Fitting a nanobody to a phage protein

A tyrosine sits on one helix of our target, a phage protein from Bacillota, in a site it shares with glutamates, histidines and several greasy side chains. The binder is a 113-residue nanobody. All the structures and outcomes here are model predictions, and none has been tested in an experiment.

Target sequence: MNYDMMLGKYISYAERVLPNDELNEVKHYYKHCEYEMALEGLLIELINTGKYPENFKYDKWEELVVYYDLNNESVFNEDIWDKFVLWEKKFN

Starting nanobody: QVQLQESGGGLVQAGGSLRLSCAASGNIDIRYGAGWYRQAPGKEREFVAAIYRRGDTDYADSVKGRFTISRDNAKNTVYLQMNSLKPEDTAVYYCASPFRRYWGQGTQVTVSS

Structure prediction before any mutation:
């Protein structure tokens, strides 16, 4: 599994539900191979808006979040794991 | 409590310059980045400039070559140097933490012809 490429796909899914300029920072970090920060930013943008990306599947997103260790460590939001869990529960 | 505080706004004639400051405090560390946005009356808030973790920058096309974002990491402060100001630059200017998690209250910039 190439999680860096998977993250790129998930950013593209988010583009379809978020305005382009809301993802500029996320895309910046992804382009510069700072994938943990790109994913953390992507989650912040989605959670803040309450929107869900196209084809949202919790288990796949959780796998990605755990791979980049965001359940343990974060740069921008120390509560990101807890907020991710709450956000996905509201999907159903 | 306010964790981002803008200053430096005011009234200026077209062609003039202003320097905006945004002091961050609390849990906000501008070493991870910061941005400037603006909102003119009757318009949506729009992107102006960003500085990222590594110090590289982005600008809206409308301000490129005229505005410069910078930061002082020791002071936890980000700046926007605005040169060659036009009446179209009139807006409330906001600074924002990474991914717009926190916003300042805004500072008014008014450019008269």
């Amino acid at each position: 599994m190439n999680y860096d490429m998977m993250l790129g796909k998930y950013i593209s899914y988010a583009e379809r539900v978020l305005p382009n300029d809301e993802l500029n920072e996320v895309k910046h970090y992804y382009k510069h191979c700072e994938y943990e920060m790109a994913l953390e930013g992507l989650l912040i943008e989605l959670i803040n808006t309450g929107k869900y990306p196209e084809n949202f599947k919790y288990d796949k997103w959780e796998e990605l979040v755990v791979y980049y260790d965001l359940n343990n460590e974060s740069v921008f939001n120390e509560d990101i794991w807890d907020k991710f869990v709450l956000w996905e529960k509201k999907f159903n | 409590q306010v964790q981002l505080q803008e200053s430096g706004g005011g009234l200026v004639q077209a062609g003039g310059s202003l320097r905006l400051s945004c002091a961050a405090s609390g849990n906000i560390d501008i070493r991870y980045g910061a941005g400037w946005y603006r909102q003119a009356p009757g318009k949506e808030r729009e992107f102006v400039a960003a500085i990222y973790r590594r110090g590289d920058t982005d600008y809206a096309d409308s301000v490129k070559g005229r505005f410069t974002i910078s930061r002082d990491n020791a002071k936890n402060t980000v700046y926007l140097q605005m040169n060659s100001l036009k009446p179209e630059d009139t807006a409330v200017y906001y600074c924002a933490s990474p991914f717009r998690r926190y916003w300042g209250q805004g500072t008014q910039v008014t450019v008269s012809s």

Numbering runs sequentially along each chain rather than following an antibody scheme. Every swap is in the nanobody, whose binding loops are CDR1, CDR2 and CDR3. Each mutant is built on, and compared with, the best design so far, which we call the working design.

1. Q: Is N27K+Y32F, in CDR1, a favourable change for binding? A: It is predicted to be neutral, so the working design stays. K27 adds a salt bridge to target E78, where N27 has no steady partner. F32 keeps the tyrosine's packing on target V75 and F76 and its backbone hydrogen bond to target Y29. The extra bridge brings the pair no evident gain.

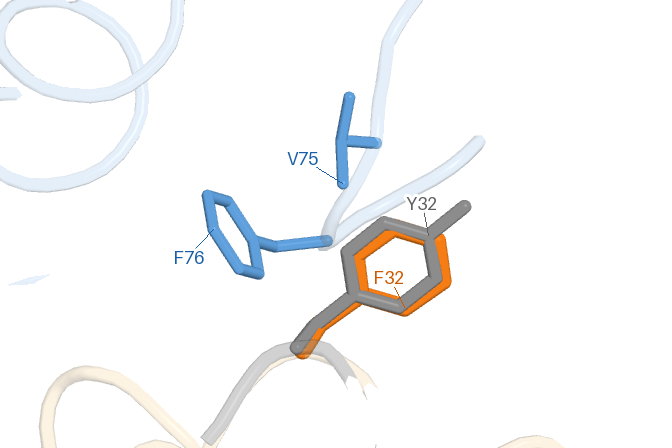
Y32F beside target V75 and F76, with the old side chain gray, the new one orange and target residues blue. Here and below, any dashes link polar atoms that lie close in one sampled model; a bond that most other predictions lack is treated as absent in the text.

2. Q: What does Y52K, in CDR2, do to target engagement? A: Engagement is probably much weaker. Y52 lies against target E25, H28 and Y29, and with lysine there the model cannot place the nanobody reliably. A flexible, charged chain seems a poor substitute for a flat ring, even near a glutamate.

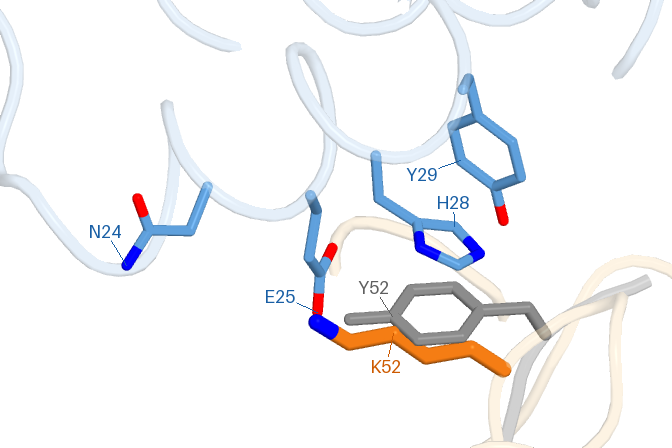
Y52K with target N24, E25, H28 and Y29.

3. Q: True or false: P98R, in CDR3, changes binding very little. A: False; predicted binding deteriorates sharply. P98 rests on target F76, while the arginine mutant has no trustworthy bound arrangement. Proline is compact and stiffens the backbone, and arginine may disturb both the fit and the loop's shape.

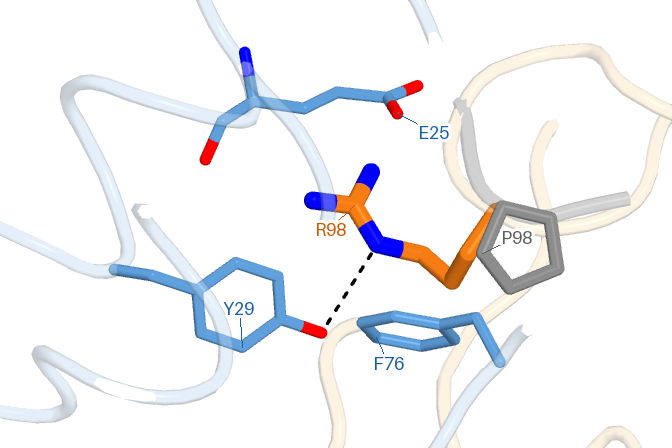
P98R with target E25, Y29 and F76.

4. Q: Does R53Y+R100H favour binding? A: Yes, by prediction, and it becomes the working design. In CDR2, position 53 gives up a salt bridge to target E34 and adds packing on target Y29, keeping its backbone hydrogen bond there and its contact with target M37. In CDR3, salt bridges to target E25 and E45 give way to a histidine that nestles against target E22 and E45 and hydrogen-bonds to the latter. Close fit may matter more than charge pairing, though neither swap can claim the credit alone.

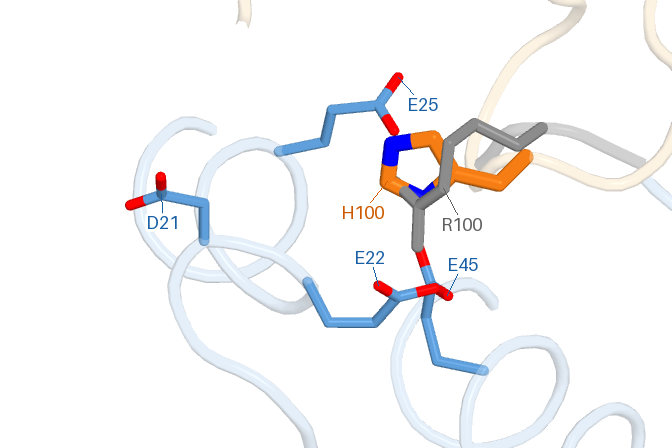
R100H with target D21, E22, E25 and E45.

5. Q: What should we expect from Y52N+Y53F? A: Probably far weaker engagement. Y52 and Y53 both lean on target Y29, but the mutant yields no dependable complex. Phenylalanine preserves a ring and asparagine does not, making position 52 the likelier culprit.

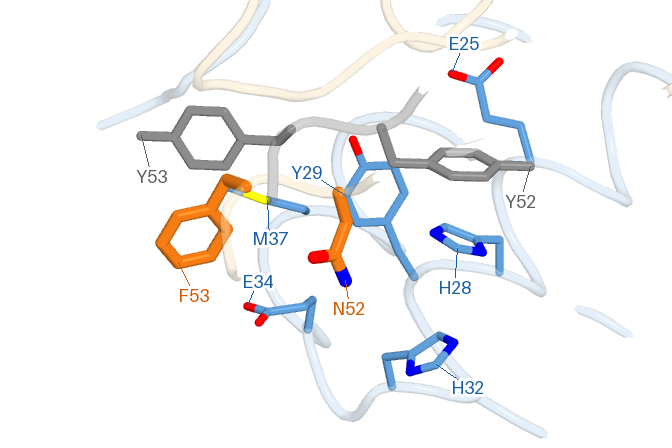
Y52N+Y53F with target E25, H28, Y29, H32, E34 and M37.

6. Q: True or false: R54N+P98G leaves binding much as it is. A: False; modelled binding falls steeply. CDR2's R54 loses its salt bridge to target E34, and the asparagine only brushes target H28. G98 grazes target E25 instead of resting on target F76. Glycine may also loosen CDR3, but the two effects cannot be separated.

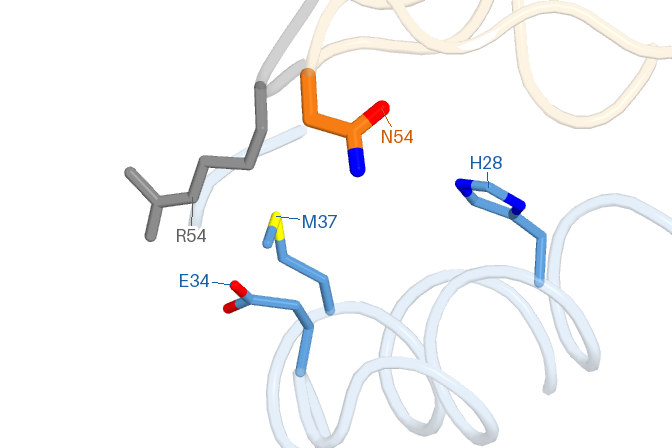
R54N with target H28, E34 and M37.

7. Q: Is D56Y+P98G a favourable change? A: No, the prediction is unfavourable. In CDR2, Y56 replaces a hydrogen bond to target H28 with packing on target H28 and H32. G98 again gives up target F76, and the nanobody's Y52 loses contact with target Y29. Two setbacks sharing P98G cast suspicion on the glycine.

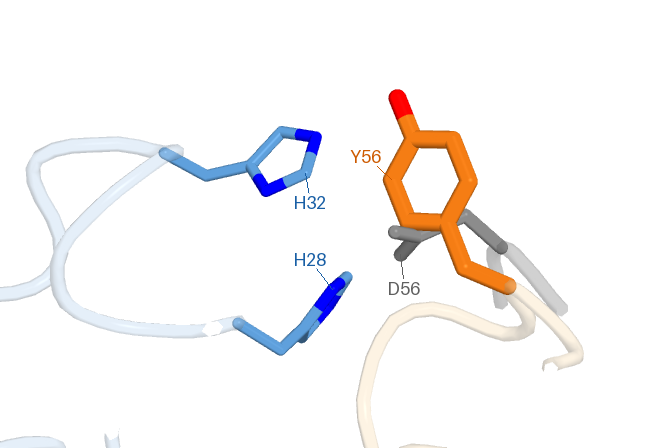
D56Y with target H28 and H32.

8. Q: How does Y52Q affect engagement? A: It probably weakens it greatly. With the ring that covers target E25, H28 and Y29 gone, no convincing complex emerges. Glutamine is uncharged, so lysine's charge is unlikely to be the whole problem at this position.

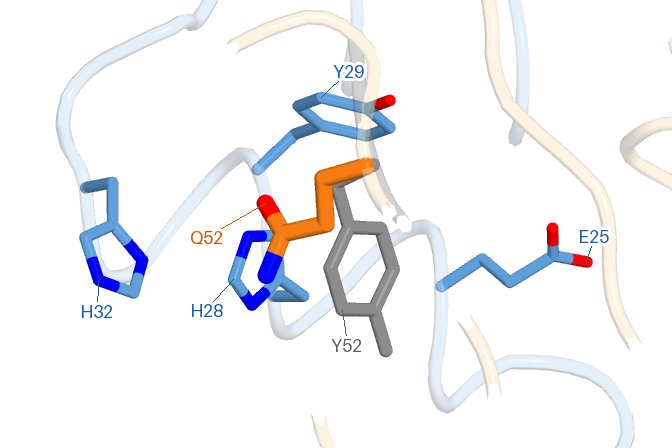
Y52Q, laid onto the working design's pose, with target E25, H28, Y29 and H32.

9. Q: True or false: F99I, in CDR3, makes little difference. A: False; predicted binding is far worse. F99 nestles among target E25, V26, Y29, G41, I44, E45 and F76, and its backbone hydrogen-bonds to that E25. Isoleucine leaves the docking uncertain, suggesting that this pocket needs a broad ring as well as greasiness.

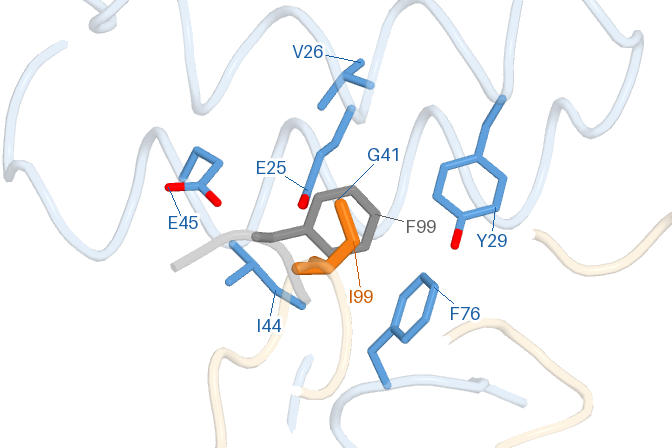
F99I with target E25, V26, Y29, G41, I44, E45 and F76.

10. Q: Would R54G+F99R help binding? A: No, it is predicted to be strongly unfavourable. The swaps remove the salt bridge to target E34 and the ring in the pocket, and the model settles on no reliable placement. Burying arginine's charge among greasy residues is a plausible cause.

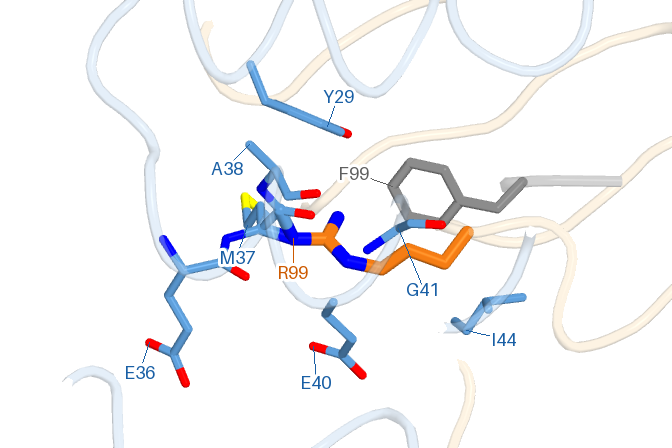
F99R with target Y29, E36, M37, A38, E40, G41 and I44.

11. Q: What follows from Y52W+R101Y? A: Probably much weaker engagement. W52 touches the same target residues as Y52. In CDR3, R101 contacts target I44, F76 and N77 and sits near the like charge of target K83, whereas Y101 hydrogen-bonds to that N77 and K83. Elsewhere, Y53 loses its hold on target Y29, and H100 its hydrogen bond to target E45. The bulkier ring may displace its neighbours, but either swap could be responsible.

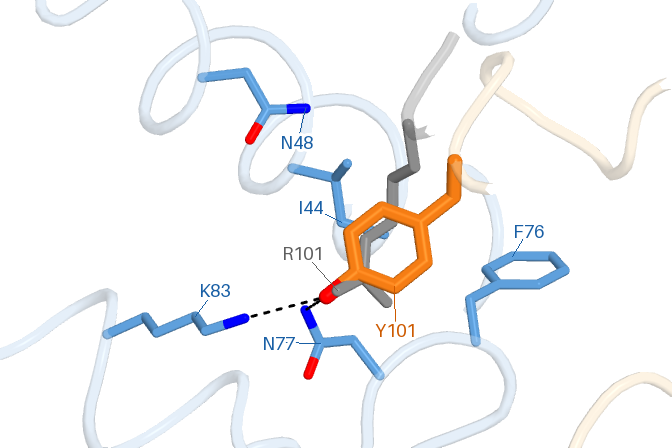
R101Y with target I44, N48, F76, N77 and K83.

12. Q: True or false: Y32T hardly alters binding. A: False; predicted binding improves, and this becomes the working design. Threonine keeps the contact with target F76 and drops the one with target V75, while R54 gains packing on target E34. The contacts do not clearly explain the gain, though a smaller side chain may let the loops settle better.

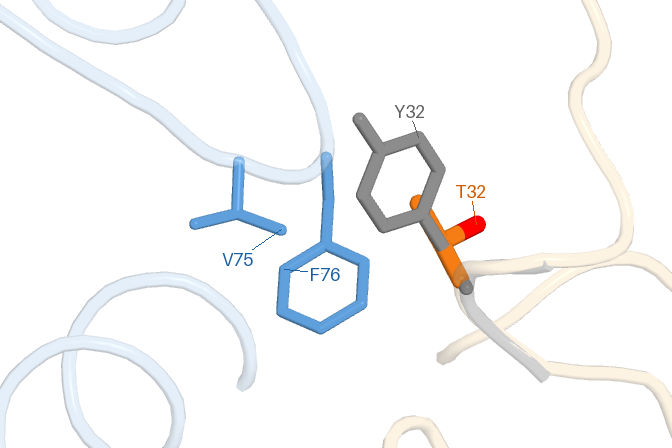
Y32T with target V75 and F76.

13. Q: Is Y52Q+H100R good for binding? A: No, it is strongly unfavourable in the model. R100 regains salt bridges to target E25 and E45. Q52 touches target H28 and hydrogen-bonds to target Y29, but lacks the ring's wider packing. The bridges apparently cannot rescue a swap already costly on its own.

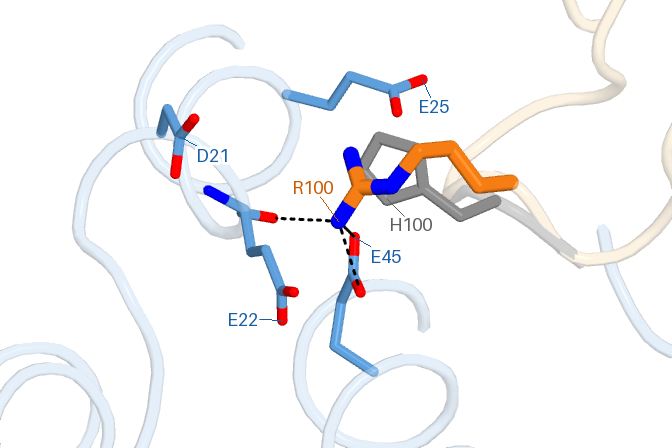
H100R with target D21, E22, E25 and E45.

14. Q: How does engagement respond to D56S+F99G? A: It probably drops a long way. D56 hydrogen-bonds to target H28 and F99 fills the pocket, and without them no credible complex forms in the model. Glycine has no side chain to offer the pocket, which is likely the greater loss.

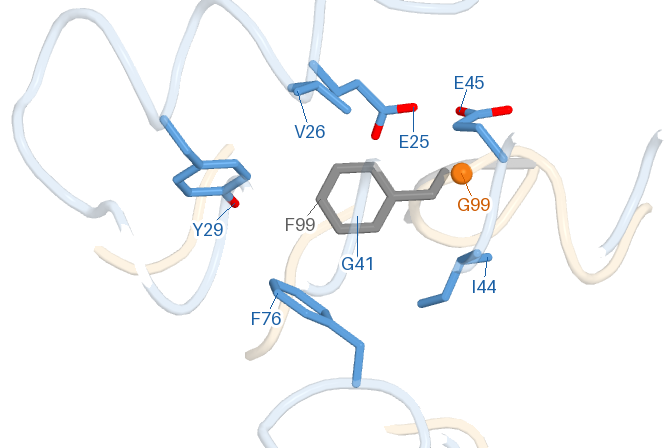
F99G, laid onto the working design's pose, with target E25, V26, Y29, G41, I44, E45 and F76.

15. Q: True or false: Y52F changes binding very little. A: True, as predicted by the model, and the working design keeps Y52. Phenylalanine covers target E25, H28 and Y29 just as tyrosine does, although R54 loses some packing on target E34. The ring seems to do the work, with the hydroxyl dispensable.

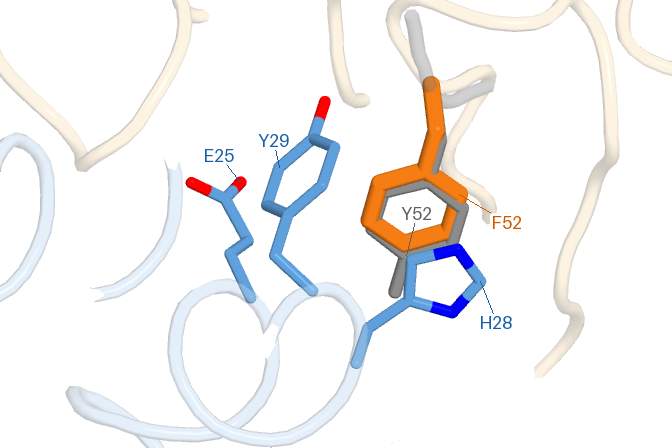
Y52F with target E25, H28 and Y29.

16. Q: Is Y53N a favourable swap? A: No, it is predicted to be unfavourable. Asparagine keeps the backbone hydrogen bond to target Y29 and the contacts with target Y29 and M37, but cannot reach target V75, which Y53 now touches. A small polar group probably covers this greasy patch less well.

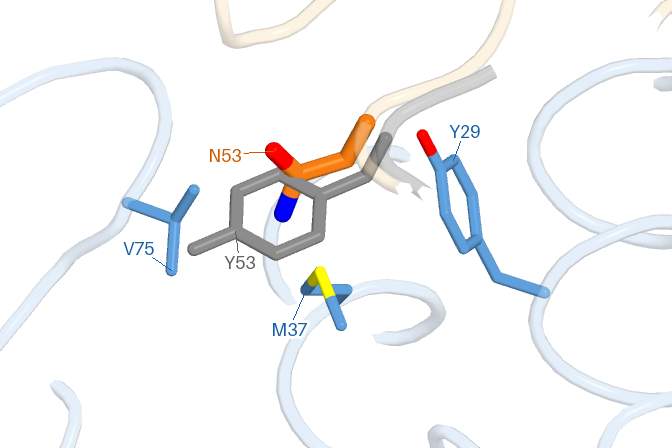
Y53N with target Y29, M37 and V75.

17. Q: What is the consequence of P98A+F99I? A: Probably far weaker engagement. The nanobody shifts, and A98 meets target E25 rather than target F76. I99 retains only target G41, I44 and F76, and H100 loses its hydrogen bond to target E45. New contacts elsewhere do not appear to make up for a partly filled pocket.

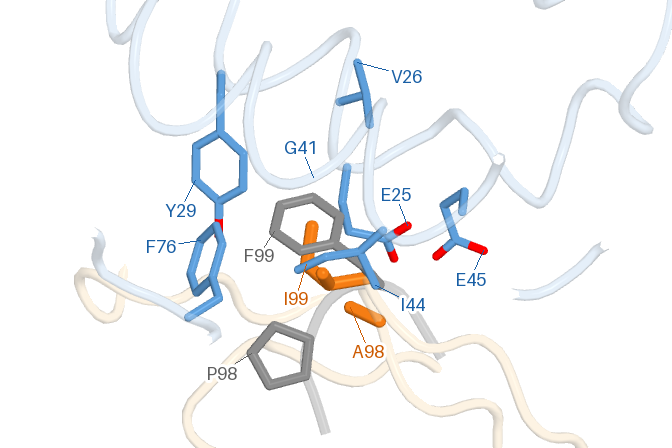
P98A+F99I with target E25, V26, Y29, G41, I44, E45 and F76.

18. Q: True or false: Y52S+F99S has little effect on binding. A: False; computed binding deteriorates badly. Both rings pack against target E25 and Y29, and with serines in their place the model finds no secure docking. Serine is presumably too small and polar to stand in for them.

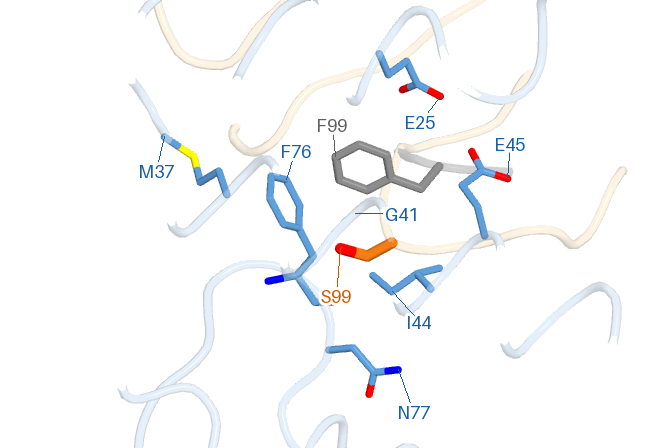
F99S, laid onto the working design's pose, with target E25, M37, G41, I44, E45, F76 and N77.

19. Q: Does R54G+R101S favour binding? A: Yes, the prediction is favourable, and both swaps enter the working design. G54 gives up the salt bridge to target E34. S101 drops hydrogen bonds to target F76 and N77 and only skims target I44 and N48. Meanwhile H100 gains a hydrogen bond to target E22, and D56 trades its hydrogen bond to target H28 for packing. Shedding two long side chains may ease the fit, but the contacts leave the cause unclear.

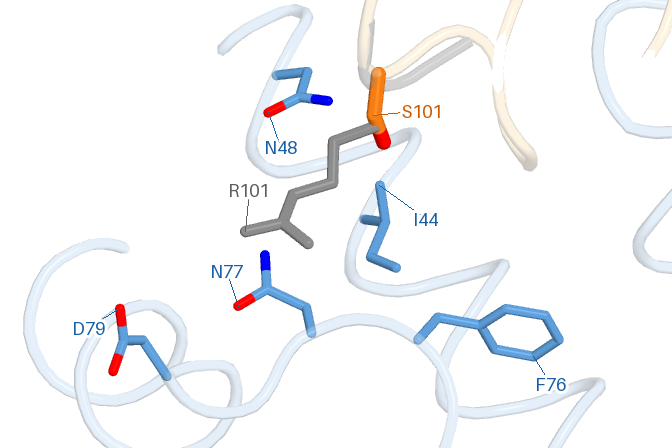
R101S with target I44, N48, F76, N77 and D79.

The best design overall carries Y32T+R53Y+R54G+R100H+R101S. It is predicted to bind far better than the starting nanobody, with a confidently modelled interface.

Final nanobody: QVQLQESGGGLVQAGGSLRLSCAASGNIDIRTGAGWYRQAPGKEREFVAAIYYGGDTDYADSVKGRFTISRDNAKNTVYLQMNSLKPEDTAVYYCASPFHSYWGQGTQVTVSS

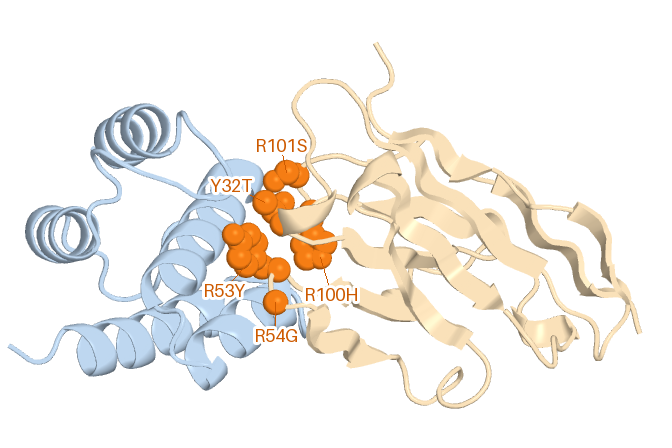
The whole final complex, with the target pale blue, the nanobody pale orange and side chains that differ from the start as orange spheres.

So what does this target want? The predictions favour aromatic rings gathered around its Y29. On the nanobody, that means phenylalanine at 99 to fill the pocket, tyrosine or phenylalanine at 52 against target E25, H28 and Y29, and tyrosine at 53 across target Y29, M37 and V75. In support, they favour proline at 98 and a small threonine at 32, both on target F76, and histidine at 100 between target E22 and E45. Small residues at 54 and 101 do well as a pair.

The predictions argue against non-aromatic side chains at 52 or 99, asparagine at 53 and replacing P98. They also discourage chasing salt bridges on this acidic surface: the best design has shed four arginines and relies mostly on close packing.